# Shaping a minibinder for a DUF1311 protein

The target is a DUF1311 domain-containing protein from the Terrabacteria group.

Target sequence: MKKFLYFILVLGLTTGVTGAKEAFEHPVDIQESACKTGTQNLDEWTKCTLKAARAWNSEVDKYYSLLYKKLSGDAKTALYDNQKYWNLYKNNEYKVIDSLQDKNNDTKERAVFRAVQKRDLIKTRAKSLRLYYIQTFPDDEHEKIEINNNQSGFQLDPMLQRGLRWLGF

Starting binder: MTLAEKLEILIEQIKAEVGTLDQLQLAGRAFQPAILARVSSEEDRRTVRELFGDVDAEVDAQMAAQQ

Predicted complex (target, then binder):
């Protein structure tokens, strides 16, 4: 039992937050999980996953807009160009995901997996833009208010502020 | 306490507050540049990079093992 040290590092992620596990999940992930739990139909799982991808795309738009409103000069131009090329990259990555499948051996499980790949592409971008926003505007009240009212246990901005202050910054 | 000792405690607190490997990765990638922006000693900057690099390596290894 005391010999769970390596497992405790991983379980420290889960054991330390076991009582708050649902509070650490993003609302989009909670909604996706609830959608999938309500059915065992793989076509519905594909729909649940693509719905989550659309919700993550709304998160991309949200953080892009928050950044765009507050940035100026060269940084604003760079963000605009970066988002433009990311949208092109996303569309081409969707084509790659769809084109690499063997159409003569496409199963419902493979369709779910393609939807997962697409959802993860968008989710990763949303997290990256949120990270840029938090790093650039750590004191912005919009993010603090939204996190505090969400009842989620994972609130990155308050955690970052507490950690920096504890370090003496 | 040394910076290294404080960072080890901070990392354990982060691990206790996050619920997923994705959240741990996100938190580590937010803390590292924020701390580096506030630390000037090259020894201290090396310590920050080492400890948060270890966090990223742990996340990567666990995600790979789940494949």
């Amino acid at each position: 039992m005391k010999k769970f040290l390596y497992f405790i590092l991983v379980l420290g992620l889960t054991t330390g937050v076991t009582g708050a596990k649902e509070a650490f999940e993003h609302p989009v992930d909670i909604q996706e999980s609830a959608c999938k739990t309500g059915t065992q139909n793989l076509d519905e799982w594909t729909k649940c996953t693509l719905k989550a991808a659309r919700a993550w795309n709304s998160e991309v738009d949200k953080y892009y807009s928050l950044l765009y409103k507050k940035l100026s000069g060269d940084a604003k131009t760079a963000l605009y160009d970066n988002q433009k090329y990311w949208n092109l990259y996303k569309n081409n990555e969707y084509k790659v995901i769809d084109s690499l499948q063997d159409k003569n051996n496409d199963t419902k499980e493979r369709a779910v997996f393609r939807a997962v790949q697409k959802r993860d592409l968008i989710k990763t971008r949303a997290k990256s833009l949120r990270l840029y926003y938090i790093q650039t505007f750590p004191d912005d009240e919009h993010e603090k208010i939204e996190i505090n009212n969400n009842q989620s246990g994972f609130q990155l901005d308050p955690m970052l502020q507490r950690g920096l202050r504890w370090l003496g910054f | 306490m040394t910076l290294a000792e404080k960072l080890e405690i901070l990392i354990e607190q982060i691990k206790a507050e996050v619920g997923t490997l994705d959240q741990l990765q996100l938190a580590g990638r937010a803390f590292q540049p924020a701390i580096l922006a506030r630390v000037s000693s090259e020894e201290d900057r090396r310590t920050v990079r080492e400890l948060f690099g270890d966090v990223d390596a742990e996340v990567d290894a666990q995600m790979a093992a789940q494949q």

All structures and effects on binding described here are computed estimates, and none has been tested by experiment.

## The binder's first two helices

What does L3F/V18T do to the starting binder?

The modelled interface improves. F3, in helix 1, only grazes target L167, as the leucine did. T18, in the following loop, keeps valine's contact with target F154 and adds M159. The binder also shifts, bringing its M1 against target W166 and giving its K6 a backbone hydrogen bond with that residue. Either substitution could be responsible. Both enter the template, the best design so far, which each new design starts from and is compared with.

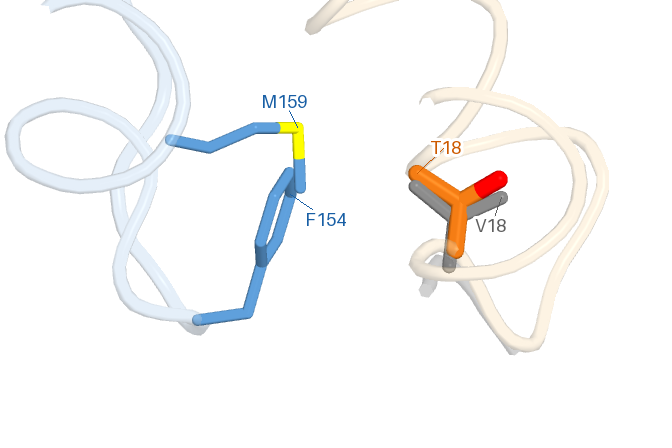
V18T beside target F154 and M159, with the old side chain gray, the new one orange and target residues blue. These views use one predicted model apiece and draw its polar contacts as dashes; the text counts only contacts that most of the models share.

How does the template respond to E17K/A30G/I35T?

It is expected to be a much weaker binder, with no reliable placement on the target. Binder E17 formed a salt bridge with target R162, which lysine would repel. In helix 2, A30 and I35 met target L156 and L167, and both replacements offer less nonpolar surface. Any of these could matter, and none is kept.

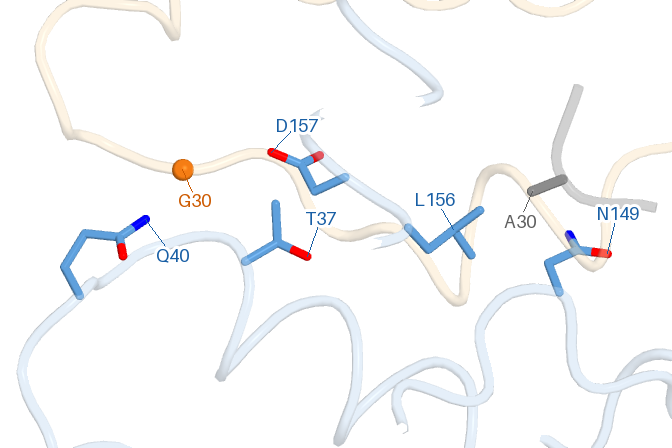
A30G among target residues including N149, L156 and D157.

What follows from K6Q/R29I?

This design ranks far worse and has no dependable pose. Binder K6 lay against target W166, while R29 had no stable partner. Lysine's long chain may suit the tryptophan ring better than glutamine, though its role is not isolated.

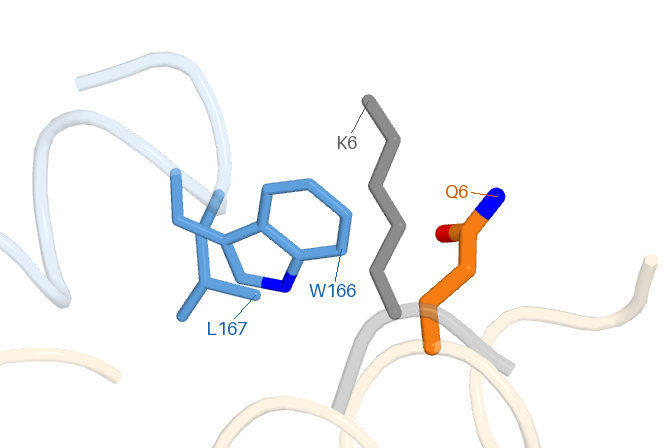
K6Q next to target W166 and L167.

## The middle of helix 2 and its surroundings

How does Q25L/R29V/F31I fare?

The substitutions are predicted to be harmful, and the binder's position becomes uncertain. Of the three original residues, only F31 consistently met the target, covering M159, L160 and G163. Isoleucine may cover less of that patch, and two new β-branched residues could strain helix 2.

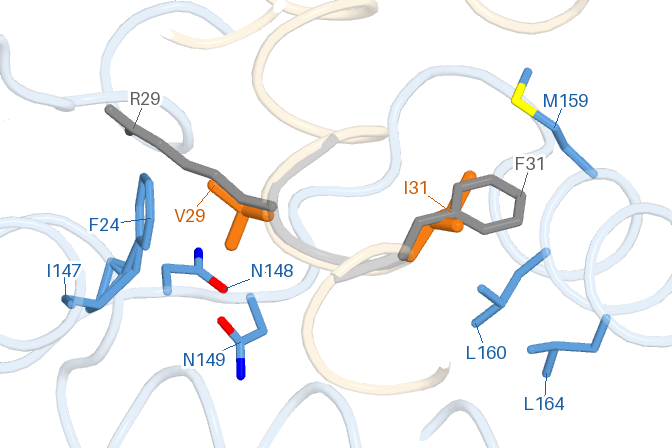
F31I and R29V, with target residues including M159, L160 and L164.

What is the effect of F3Y/L26F/R38V?

The modelled interface deteriorates sharply, leaving no trustworthy pose. Binder F3 skimmed target L167, L26 met L156, and R38 stretched across L164 and F169. Valine probably lacks arginine's reach, although the ring at 26 or the hydroxyl at 3 could also interfere.

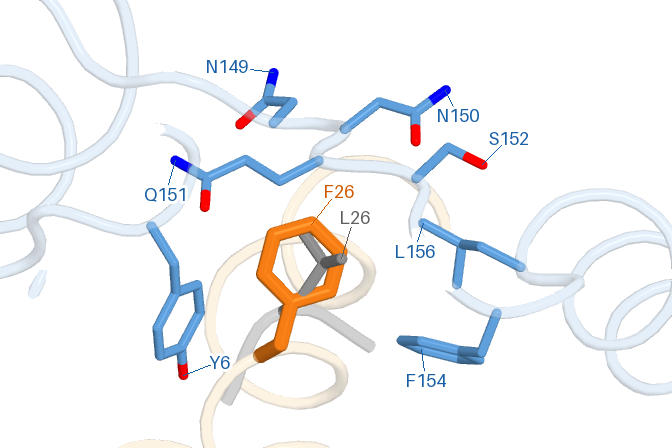
L26F near target S152, F154 and L156.

Where does A34M/I35E lead?

A much weaker binder is expected, and its docking is unresolved. Binder A34 and I35 rested against target L164 and L167. Methionine may crowd a space that fits alanine, while glutamate would put a charge against a greasy surface.

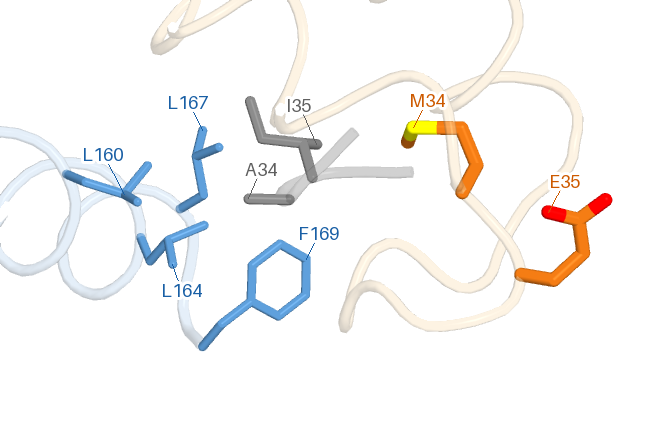
I35E and A34M facing target L160, L164, L167 and F169.

What happens with K6Y/Q25Y/D56M?

The design ranks far worse, with no clear binding mode. Binder Q25 and D56, the latter in helix 3, had no lasting target contacts. That casts suspicion on losing K6 beside target W166, but the other substitutions could affect the binder's fold.

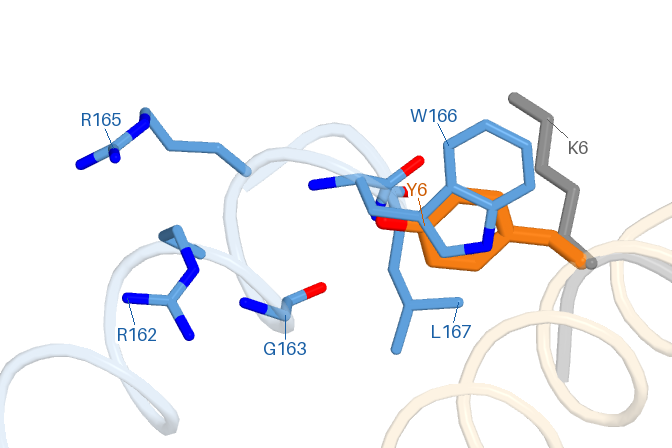
K6Y near target R162, W166 and L167.

What does R29A/F31L do?

The modelled interface deteriorates. Binder position 29 stays out of contact, and L31 keeps target L160 but loses the M159 and G163 contacts that phenylalanine made. A shifted pose brings binder F3 onto target L167 and A30 onto L160, apparently without compensating in this design.

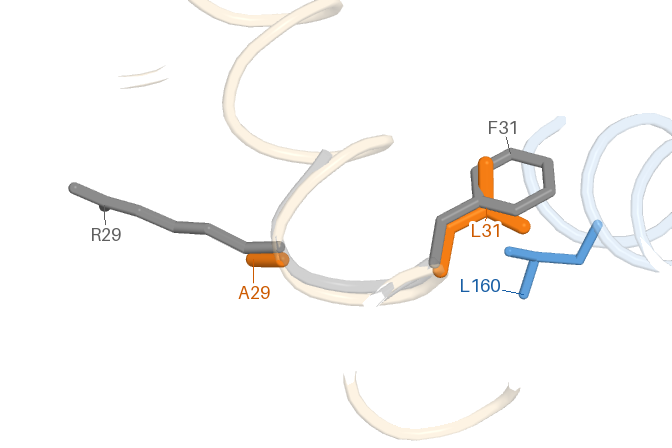
F31L and R29A, shown with target L160.

How is E17P/D56A received?

The pair is predicted to be very harmful, and no convincing pose emerges. Binder D56 had no regular partner, but E17 touched target M159 and paired with R162. Proline cannot form that salt bridge and may distort the end of helix 1.

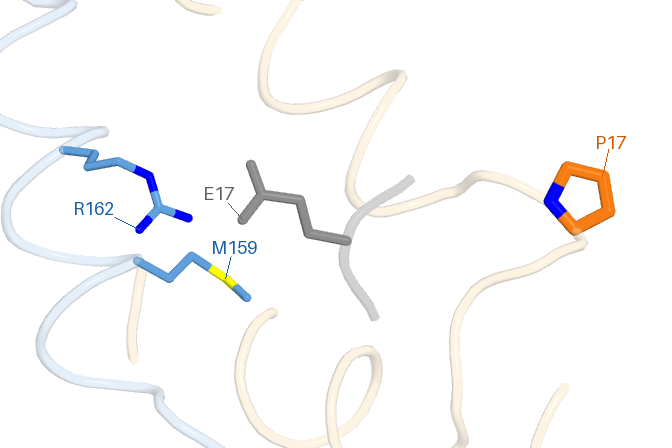
E17P beside target M159 and R162.

What comes of Q25A/F31I?

This design ranks worse. Binder position 25 remains away from the target, while I31 holds target M159 and L160 but misses G163. As the pose moves, binder F3 settles against target L167 and T18 leaves M159. Reduced coverage of this patch may explain the decline.

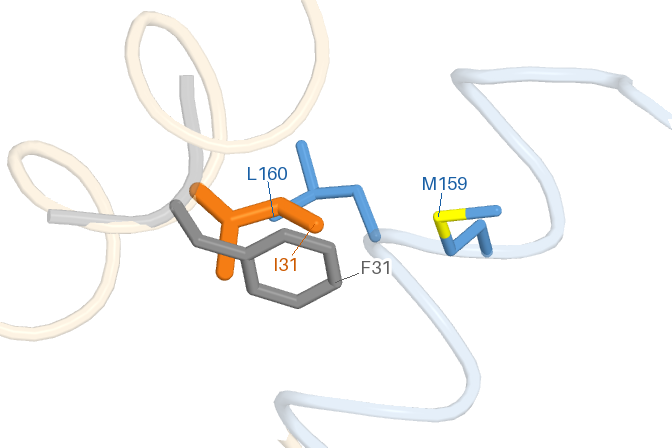
F31I against target M159 and L160.

What difference does L26Q/D60E make?

It is predicted to be harmless, ranking about level with the template, which is retained. Binder Q26 gives up leucine's contact with target L156, and position 60 in helix 3 has no partner before or after. The binder adopts a different pose, so this says little about glutamine's fit at the original site.

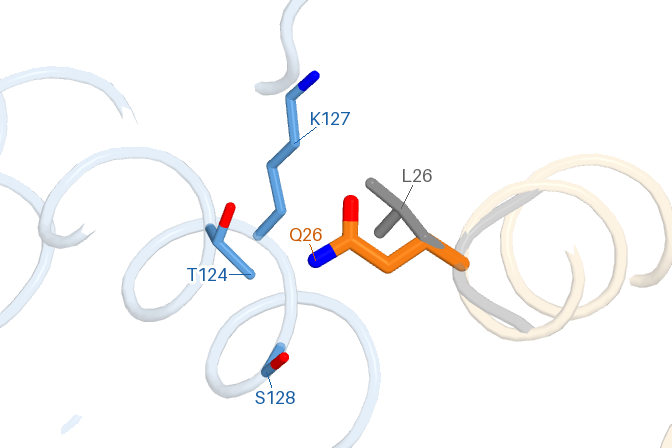
L26Q, shown with target T124, K127 and S128.

## Along the length of helix 2

What does Q23E/A37I do to the interface?

The modelled interface improves greatly. E23 keeps glutamine's contact with target F154. Binder A37 had no consistent contact, whereas I37 nestles against target N57, V60 and W86 and makes backbone hydrogen bonds with N87 and K90. The shifted binder also reaches target Y68 through L26 and R29, and Y64 through R29, though T18 loses M159.

The larger nonpolar side chain plausibly anchors helix 2 to an additional target surface, but I37 is never tried without E23. This design becomes the template.

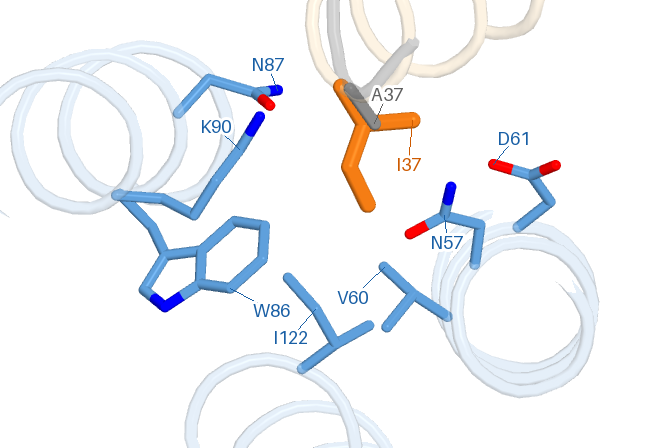
A37I among target N57, V60, W86, N87 and K90.

How does the new template take L26M/F31L/D54G?

It is expected to bind much more weakly. Binder M26 retains target F154 and L156 but loses Y68, and L31 keeps only L160 of phenylalanine's three partners. Binder hydrogen bonds from R29 to target Y68 and from P33 to N87 also vanish, as does I37's contact with N57. Position 54 makes no contact either way, but glycine could loosen helix 3.

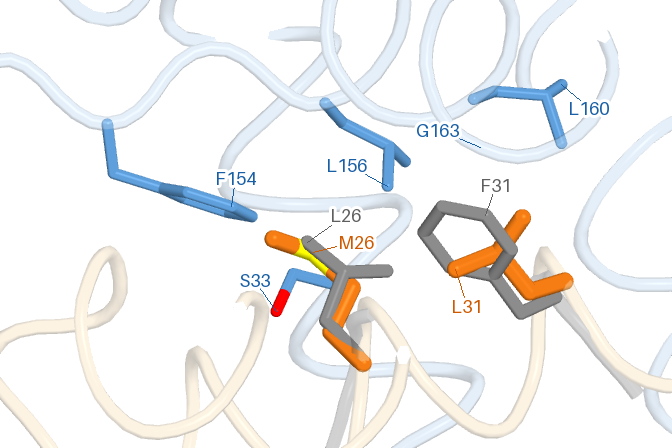
L26M and F31L near target F154, L156, L160 and G163.

And what about L26M/F31L/D60E?

This too ranks far worse. Binder M26 merely brushes target L156, L31 again meets only L160, and E60 has no partner. Binder L36 and I37 both lose their links to target N87, suggesting that helix 2 is less well seated.

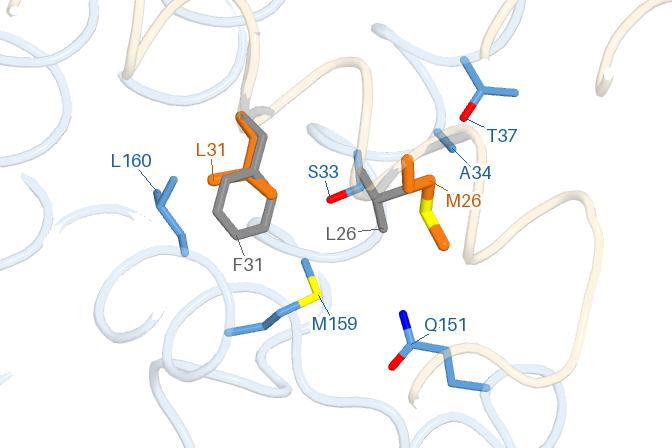
L26M and F31L, with target residues including Q151, M159 and L160.

What results from E23Y/A27W/V39L?

The modelled interface deteriorates severely, and the binder cannot be placed with confidence. Binder E23 met target F154, A27 lay just within reach of F154, L156 and M159, and V39, in the loop after helix 2, met F169. All three positions grow, so crowding is plausible, especially from tryptophan.

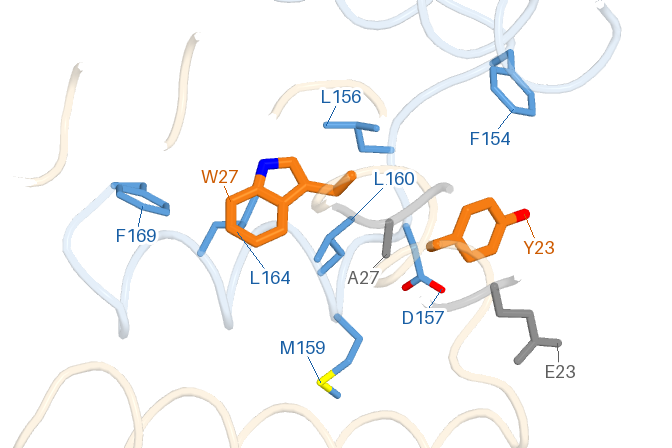
A27W and E23Y near target F154, L156 and M159.

How does L26M/A34Q compare with the template?

It is predicted to be very harmful, yielding no reliable pose. Binder L26 contacted target Y68, F154 and L156, and A34 sat against L164. Both designs that enlarge position 34 rank poorly, which hints at a tight space, although each carries a second substitution.

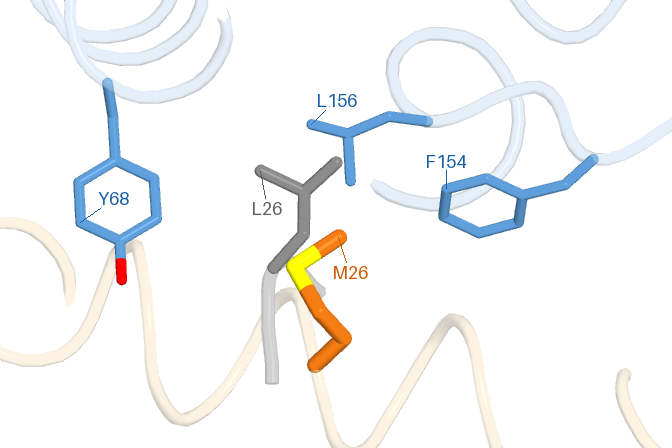
L26M beside target Y68, F154 and L156.

## The helix ends and the central patch

What is the outcome of T18W/R38L?

A far weaker binder is expected, with its orientation left uncertain. In this template, binder R38 hydrogen-bonds to target S58 and forms a salt bridge with D61 while lying across L164 and F169. Leucine can supply neither polar interaction. Tryptophan may also be too bulky where binder T18 met target F154.

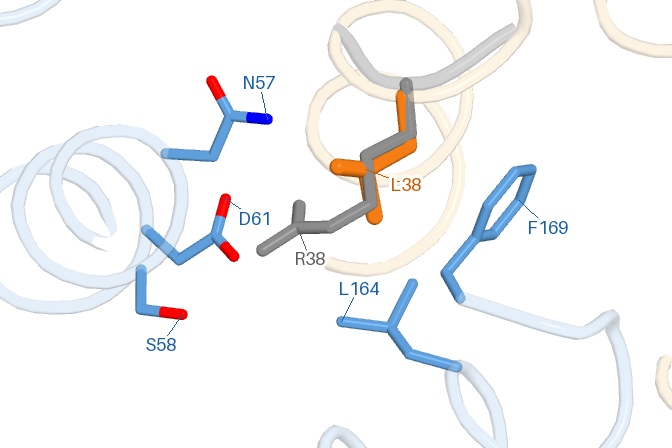
R38L near target S58, D61, L164 and F169.

What does K6H/F31V bring?

The design ranks far worse and finds no settled pose. Histidine may not reproduce the fit of binder K6 along target W166, and valine is probably too short to span target M159, L160 and G163 as F31 did. Their effects cannot be separated.

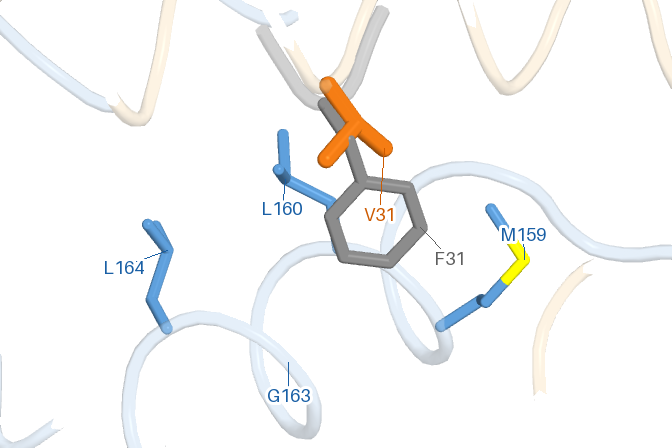
F31V facing target M159, L160, G163 and L164.

How does Q13D/L26M/F31L fare?

The modelled interface improves, and all three substitutions are kept. Position 13, in helix 1, has no persistent target contact before or after. Binder M26 holds target Y68 and L156 but loses F154, and L31 touches only L160. Binder L7 also leaves target L167, and R29 loses its hydrogen bond to Y68.

These contacts do not explain the gain. L26M/F31L ranked far worse alongside D54G or D60E, so the third substitution evidently matters. D13 may act indirectly, perhaps through charge or helix positioning.

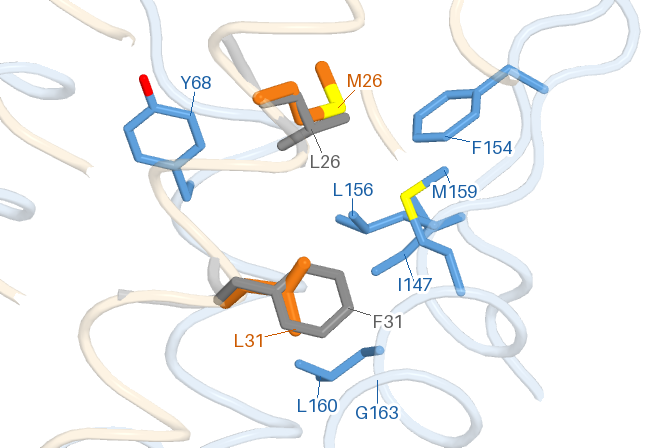
L26M and F31L among target Y68, F154, L156, M159 and L160.

## What this target wants from a binder

The best design overall carries L3F/Q13D/V18T/Q23E/L26M/F31L/A37I. It ranks far better than the starting binder, and its interface is predicted with confidence.

Final binder: MTFAEKLEILIEDIKAETGTLDELQMAGRALQPAILIRVSSEEDRRTVRELFGDVDAEVDAQMAAQQ

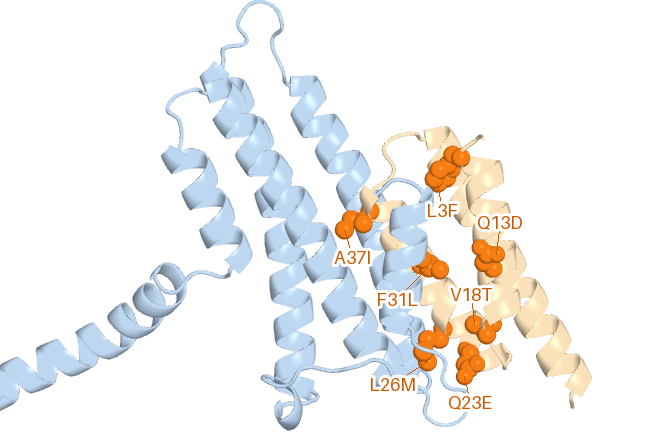
The final complex, with the target pale blue, the binder pale orange and side chains that differ from the start as orange spheres.

The predictions favor a largely nonpolar face against the target's C-terminal stretch, from F154 to F169. Binder F3, L10, I14 and I35 supply bulk, while small alanines at 27, 30 and 34 allow a close approach. Position 31 suits phenylalanine, or leucine in the company of D13 and M26, and position 26 suits leucine or, in that same combination, methionine. The largest gain pairs E23 with isoleucine at 37, which reaches target V60 and W86.

They also favor keeping three long, charged binder residues: K6 along target W166, E17 paired with target R162, and R38 paired with target D61.

The modelled results argue against replacing those three, enlarging 27 or 34, putting tryptophan at 18, making 35 polar, or using β-branched residues at 31. Because every design combines substitutions, these preferences are inferences, and the same pair can help or harm depending on what accompanies it.